The target is the CBM-cenC domain of exoglucanase XynX from Acetivibrio thermocellus.

Target sequence: ANLVSNGDFESGTIDGWIKQGNPTLAATTEEAIGQYSMKVAGRTQTYEGPAYSFLGKMQKGQSYNVSLKVRLVSGQNSSNPLITVTMFREDDNGKHYDTIVWQKQVSEDSWTTVNGTYTLDYTGTLKTLYMYVESPDPTLEYYIDDVVVTPQ

Starting nanobody, numbered sequentially along the chain: EVQLVESGGGLVQPGGSLTLSCAASGFTSSFEVSAWYRQAPGKKRELVAGINNSNNIFYMDSVKGRFTISRDNAKNSVYLQMNSLRAEDTAVYYCAAIRKTPDYEFYWGQGTLVTVSS

Structure prediction before any mutation:
């Protein structure tokens, strides 16, 4: 079963989603699969973007399939129209940034499937676990939709 | 000081094969991603292939099925096996290592030239 609630944004809200940094996140009808997607804007740093917590939802040693759809806001002319997906975790050995997807090129002309796999590991007590979407273009604006995370 | 040294470049005919190697030294901590980038004349440097500490592998579309990235942690080395080479693969190939906290810290080798020509 999908571990992401409101991953298709068809609620018309971004309920359940949090932020890495201070981006502007909003449900929108501007571009969507179905009626709504999430628009990501207002980024000023490469690491900023939407985030989703999996704390208490994943098992140590288990692998997960991660998939989302991404489409660029039109007209940006970015030289780095690339998406990275990262799992942040904090455990007894500190903070860790685990790469799920590295620099996948995306487009303003169509929705791109961005996918990868993630295997959860940690030492001692897991204090924080969230996935977030980022880009090496610190100001890239995009839509995400159909976010799915499932056990393998 | 972190040093990355590429080797294995050269001249090869279309359809041929080469193996690139990247040896790393001077590390005080592990990198999250090791990667090969390439830059052809007049073009931007682009990702070719990457591998993270969990052995997740990333390829650019045009090399998928022809190139294979691998890693030998005991030797601190990353390899790129390039098969079915085409003229469009001609470029300087750069090894990169990436540490993330949450900003990206890139470490680059000096590059090795691959020329695919008859």
């Amino acid at each position: 079963a999908n571990l992401v609630s409101n991953g298709d944004f068809e609620s018309g809200t971004i309920d359940g989603w949090i932020k890495q940094g201070n981006p502007t996140l909003a449900a929108t009808t501007e571009e969507a699969i179905g009626q709504y997607s999430m628009k990501v804007a207002g980024r000023t740093q490469t690491y900023e973007g939407p985030a989703y917590s999996f704390l208490g939802k994943m098992q140590k040693g288990q692998s997960y399939n991660v998939s989302l759809k991404v489409r660029l806001v039109s007209g940006q002319n970015s030289s780095n129209p690339l998406i990275t997906v990262t799992m942040f975790r904090e455990d007894d050995n500190g903070k860790h940034y685990d790469t799920i997807v590295w620099q996948k090129q995306v487009s303003e002309d169509s929705w791109t499937t961005v996918n990868g796999t993630y295997t959860l590991d940690y030492t001692g007590t897991l204090k924080t676990l969230y996935m977030y979407v980022e880009s090496p273009d610190p100001t890239l604006e995009y839509y995400i939709d159909d976010v799915v995370v499932t056990p393998q | 000081e972190v040093q990355l040294v590429e080797s294995g470049g050269g001249l090869v005919q279309p359809g041929g094969s080469l193996t690139l190697s990247c040896a790393a030294s001077g590390f005080t901590s592990s990198f999250e991603v090791s990667a090969w980038y390439r830059q052809a004349p007049g073009k931007k440097r682009e990702l070719v292939a990457g591998i993270n500490n969990s052995n997740n592998i990333f390829y650019m579309d045009s090399v998928k099925g022809r190139f294979t990235i691998s890693r030998d942690n005991a030797k601190n080395s990353v390899y790129l096996q390039m098969n079915s080479l085409r003229a469009e693969d001609t470029a300087v190939y750069y090894c990169a290592a990436i540490r993330k906290t949450p900003d990206y810290e890139f470490y680059w080798g000096q590059g090795t030239l691959v020329t695919v020509s008859s």

Nothing here has been tested at the bench: all structures and effects on binding are a model's predictions.

Q: How do E32S and I98D together affect the binder's affinity for the target?

A: Predicted affinity decreases, so the starting design remains the baseline. There, Glu32 in CDR1 rests against target Asp98 and Thr99 and hydrogen-bonds to the Thr99 backbone, while Ile98 in CDR3 lies against target Trp102. The variant docks differently, and neither new residue keeps a stable contact. A charged aspartate probably suits the tryptophan ring poorly, though either swap could be responsible.

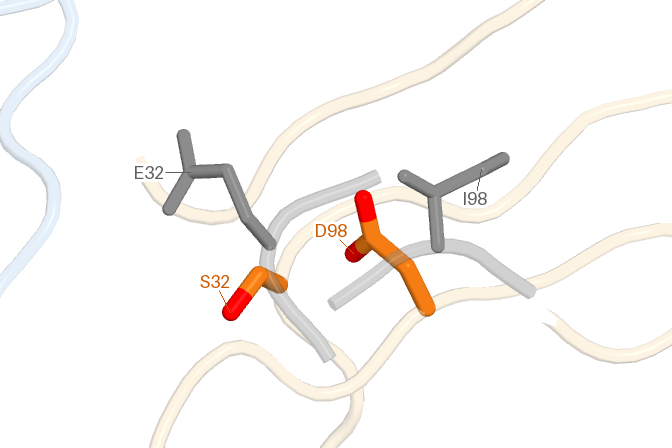
E32S and I98D, with the old binder overlaid on the new pose, old side chains in gray and new in orange; target residues, blue elsewhere, are too distant to draw. These views use one predicted model apiece and draw its polar contacts as dashes; only those that persist from model to model count as bonds in the text.

Q: Could you say whether combining N56K, F58L and K100L is favourable for binding?

A: No, it is predicted to be very unfavourable, and the baseline stays. In CDR2, Asn56 normally hydrogen-bonds to target Thr117, and Phe58 covers target Ile100, Val101 and Trp102. In CDR3, Lys100 forms a salt bridge with target Glu134, which leucine cannot do. The variant cannot be placed reliably, so which change matters most is unknown.

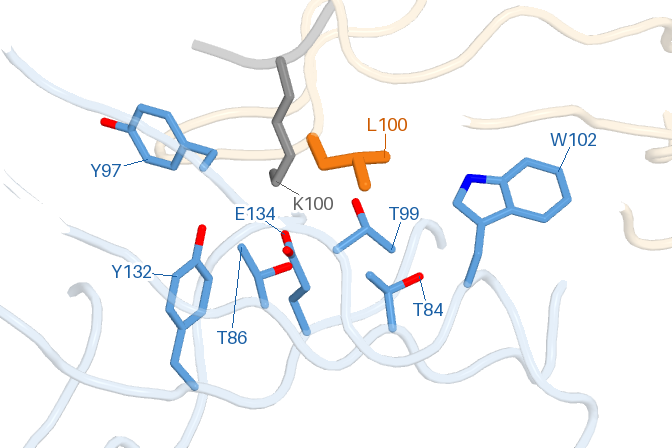
K100L, with target residues including Thr86, Tyr97 and Glu134.

Q: True or false: the variant with V33Y and F58I would outperform the baseline.

A: False, it is predicted to underperform badly and is dropped. The baseline's Val33, in CDR1, nestles against target Thr99 and Trp102. Tyrosine may be too bulky there, while isoleucine at binder position 58 gives up a broad aromatic face. With no dependable model of the complex, both explanations are tentative.

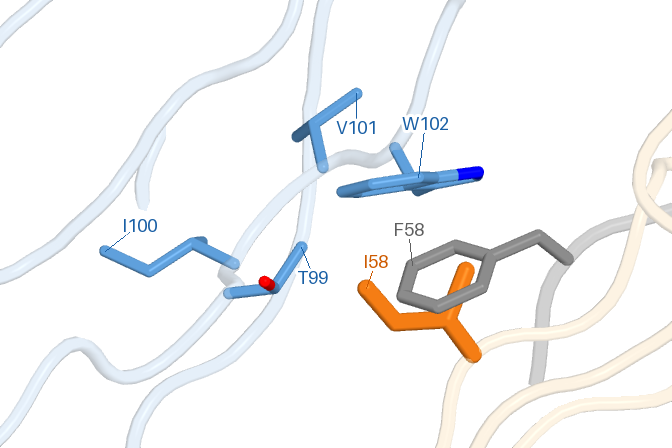
F58I, with target Thr99, Ile100, Val101 and Trp102.

Q: Should the variant with S54G, N56G and Y104D be considered a downgrade from the baseline?

A: No, it is a slight predicted upgrade, and all three swaps carry forward. In CDR2, position 54 has no lasting contact either way, and Gly56 loses the hydrogen bonds to target Thr117. In CDR3, Asp104 still touches target Trp102, but gives up the tyrosine's contact with Pro136 and trades a hydrogen bond to Glu134 for a nearby like charge. Elsewhere, binder Lys44 meets target Ser79, and binder Glu32 no longer sits near the charge of target Asp98. The contacts at the swapped positions do not explain the gain.

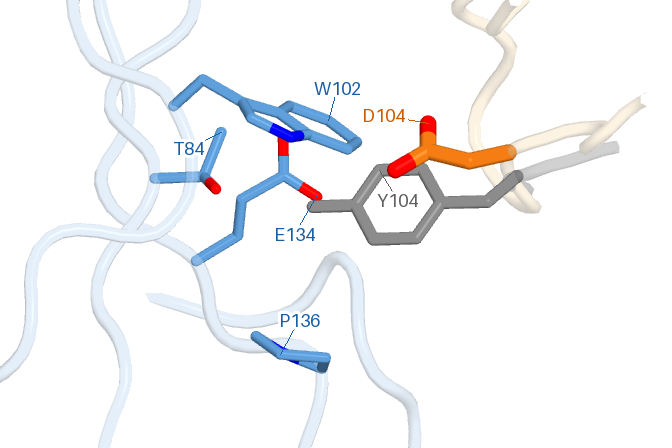
Y104D, with target Thr84, Trp102, Glu134 and Pro136.

Q: Is the binder worse than the baseline after K100F and P102M?

A: Yes, it is predicted to bind far worse, and neither swap is kept. In the baseline's CDR3, Lys100 lies along target Thr86 and Tyr97 and pairs with Glu134, while Pro102 touches target Tyr47 and Tyr97. The variant finds no convincing arrangement on the target. Losing both the positive charge and proline's restraint on the loop is a plausible cause.

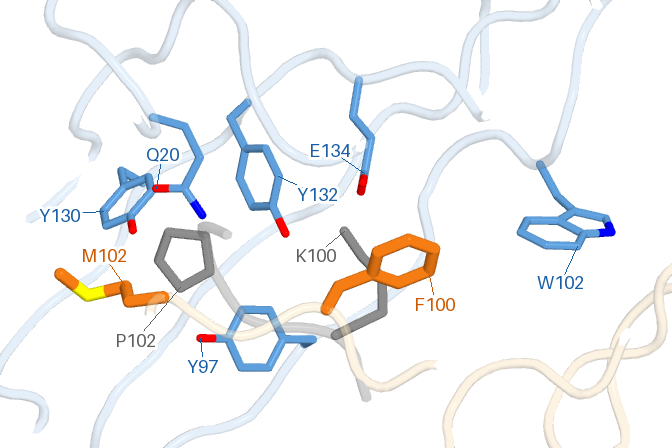
K100F and P102M, with the old binder overlaid on the new pose near target Tyr97, Trp102 and Glu134.

Q: In the model, do S34T, F58Y and I98V tighten or loosen the complex?

A: They loosen the modelled complex slightly, so the baseline holds. Binder position 34, in CDR1, stays out of steady contact, and Val98 still reaches target Trp102. Tyr58 keeps its contacts with target Val101 and Trp102, but hydrogen-bonds to the backbone of Ile100 instead of packing against that residue. Binder Asn52 gains packing against target Thr99. A little less hydrophobic coverage may account for the small loss.

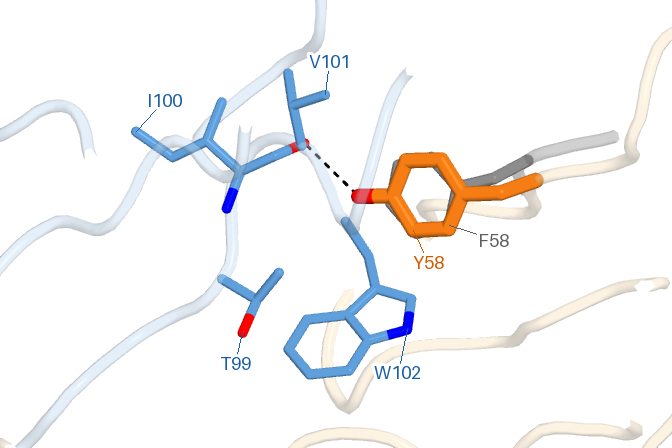
F58Y, with target Thr99, Ile100, Val101 and Trp102.

Q: What is the effect of K100G and P102F on affinity?

A: Computed affinity decreases, and the variant is set aside. The binder shifts to another pose. Gly100 makes a backbone hydrogen bond to target Tyr97 but has no side chain to pair with Glu134. Phe102 meets target Tyr130, where proline meets Tyr47 and Tyr97. These new contacts apparently fail to make up for the old ones.

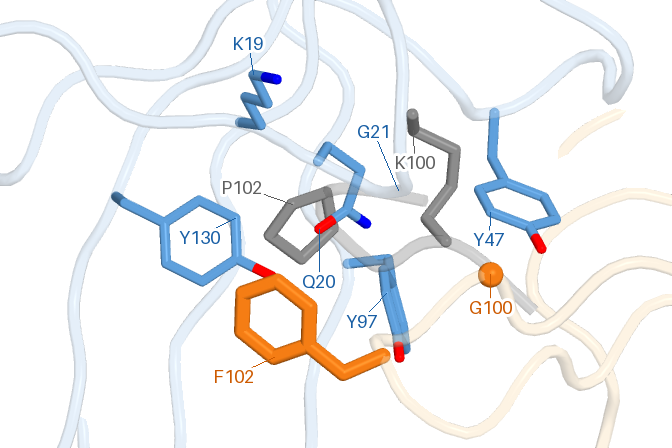
K100G and P102F, with the old binder overlaid on the new pose near target Tyr47, Tyr97 and Tyr130.

Q: Could you say whether F58V with I98R is a favourable change?

A: No, the prediction is unfavourable, and the baseline is unchanged. In an altered pose, binder Arg98 forms a salt bridge with target Glu134 and a hydrogen bond to Tyr132, while binder Val58 touches target Gln103. Neither retains its predecessor's contact with target Trp102, which suggests that new polar contacts are a poor trade for covering that ring.

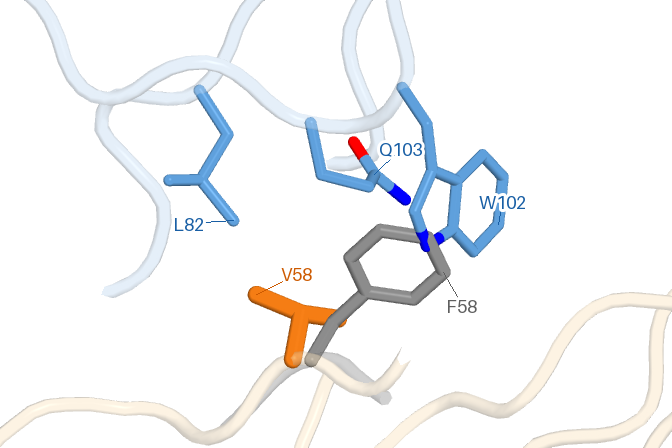
F58V, with the old binder overlaid on the new pose near target Leu82, Trp102 and Gln103.

Q: True or false: the variant with I98Y and D103T would outperform the baseline.

A: False, it is expected to fall far short and goes no further. In the baseline's CDR3, Ile98 sits against target Trp102, while Asp103 only grazes target Thr46 and Tyr47. Tyrosine may overfill the space beside the tryptophan, but the variant's placement is too uncertain to confirm that.

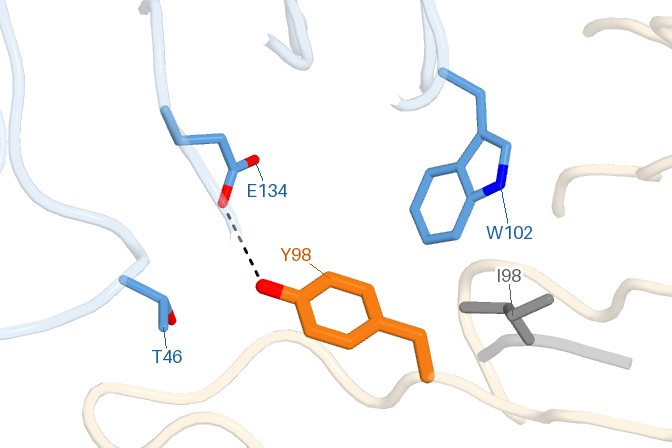
I98Y, with target Thr46, Trp102 and Glu134.

Q: Should the variant with N52H, K100R and D104T count as a downgrade?

A: Yes, a large predicted downgrade, so the baseline stands. Binder Asn52, in CDR2, normally hydrogen-bonds to the backbone of target Thr99, Lys100 pairs with target Glu134, and Asp104 touches target Trp102. Arginine preserves the positive charge and threonine removes a negative one near Glu134, yet no trustworthy pose emerges. Charge alone does not explain this, and no single swap can be blamed.

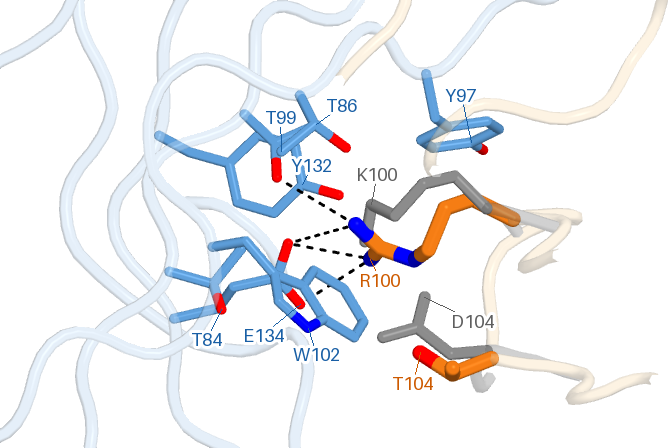
K100R and D104T, with target residues including Thr86, Trp102 and Glu134.

Q: Is this a worse binder after F58W and F106I?

A: Yes, it is modelled to bind worse, and both swaps are discarded. Binder Trp58 touches target Trp102 and hydrogen-bonds to its backbone, but loses phenylalanine's packing against Ile100 and Val101. In CDR3, Ile106 only brushes Trp102, where Phe106 rests against it. Binder Glu32 regains contacts, along with the like charge of target Asp98, while binder Lys44 and Lys100 lose target Ser79 and Thr86, respectively. Thinner hydrophobic packing is a likely contributor.

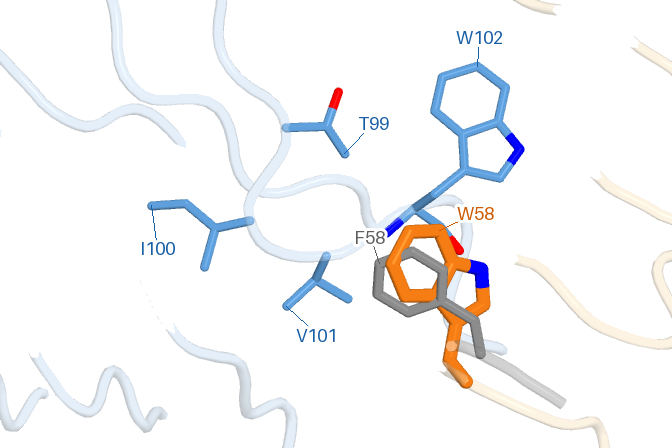
F58W, with target Thr99, Ile100, Val101 and Trp102.

Q: In the model, do K100R and T101G tighten or loosen the complex?

A: They tighten the modelled complex greatly, and this variant becomes the baseline. Binder Arg100 keeps the salt bridge to target Glu134 and the contact with Tyr97, adds hydrogen bonds to Thr86 and Thr99, and lies against Trp102. Its flat guanidinium group can engage more partners than lysine's amine. Binder Phe58 also reaches target Thr99, though Glu32 again nears target Asp98.

Binder position 101 only skims target Tyr97 before and after, so any help from glycine may come through loop shape. The earlier loss with K100R alongside N52H and D104T suggests that arginine's value depends on its surroundings.

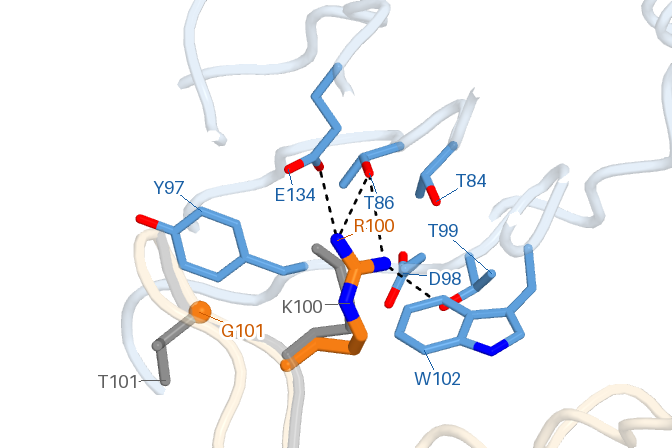
K100R and T101G, with target residues including Thr86, Tyr97, Thr99, Trp102 and Glu134.

Q: How do I98V, R100K and G101T affect affinity?

A: Predicted affinity decreases sharply, so Arg100 and Gly101 stay. Binder Val98 still touches target Trp102. Lys100 retains the salt bridge, but loses arginine's contact with that ring and its hydrogen bonds to target Thr86 and Thr99. A new hydrogen bond from binder Lys44 to target Asn80 evidently does not compensate. Undoing the previous pair probably drives the loss, although I98V may contribute.

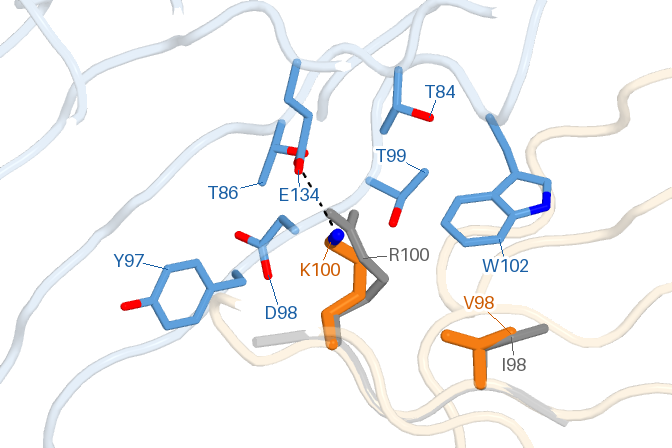
R100K and I98V, with target residues including Thr86, Thr99, Trp102 and Glu134.

Q: Could you say whether S34L with N55D is favourable for binding?

A: Yes, it is predicted to be slightly favourable, and both swaps join the baseline. Neither binder position 34 in CDR1 nor 55 in CDR2 holds a steady target contact, before or after. The contacts leave this small gain unexplained.

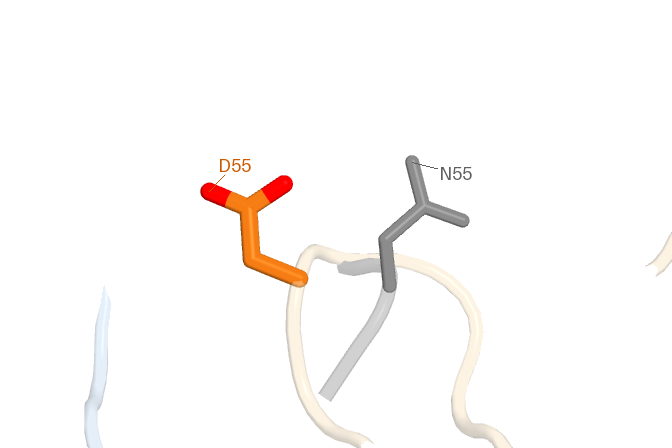
N55D, with no target residue near enough to draw.

Q: True or false: the variant with E32S and R100K would outperform the baseline.

A: False, it is predicted to underperform, and the baseline is retained. Binder Ser32 escapes the like charge of target Asp98 but loses glutamate's hydrogen bonds to Thr99. Binder Lys100 again keeps the salt bridge without arginine's hydrogen bonds or contact with target Trp102, while binder Asp55 gains a hydrogen bond to target Thr117. Since Gly101 remains, the result fits a role for arginine itself, though E32S could share the cost.

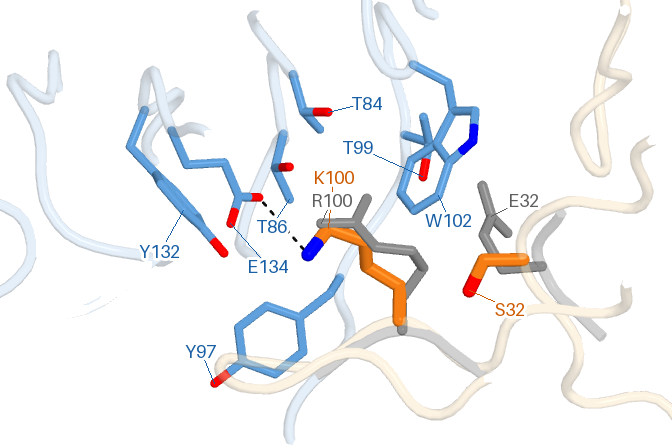
R100K and E32S, with target residues including Thr86, Tyr97, Thr99 and Glu134.

The best design overall carries S34L, S54G, N55D, N56G, K100R, T101G and Y104D. It is predicted to bind far better than the start, with a confidently modelled interface.

Final sequence: EVQLVESGGGLVQPGGSLTLSCAASGFTSSFEVLAWYRQAPGKKRELVAGINNGDGIFYMDSVKGRFTISRDNAKNSVYLQMNSLRAEDTAVYYCAAIRRGPDDEFYWGQGTLVTVSS

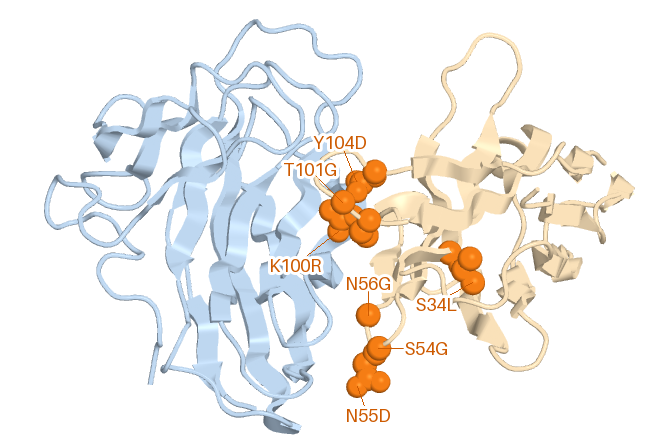
The whole final complex, with the target pale blue, the binder pale orange and side chains that differ from the start as orange spheres.

The predictions favour a binder that surrounds target Trp102 with hydrophobic side chains: aliphatic Val33, Leu47 and Ile98, and aromatic Phe58 and Phe106. They also favour Arg100, paired with Gly101, to link target Glu134, Thr86 and Thr99. Around this core, binder Glu32 and Asn52 hydrogen-bond to target Thr99, and Pro102 meets target Tyr47 and Tyr97. In the unvaried framework, Tyr37 hydrogen-bonds to target Trp102 and Gln103, and Asp61 pairs with target Lys104.

Binder positions 34, 54, 55, 56 and 104 accept at least some change. The predictions argue against replacing Phe58 or Pro102, putting charge or bulk at 98, removing the positive charge at 100, enlarging Val33, or shrinking Glu32 or Phe106. Every variant combines swaps, so each preference for a single position remains an inference.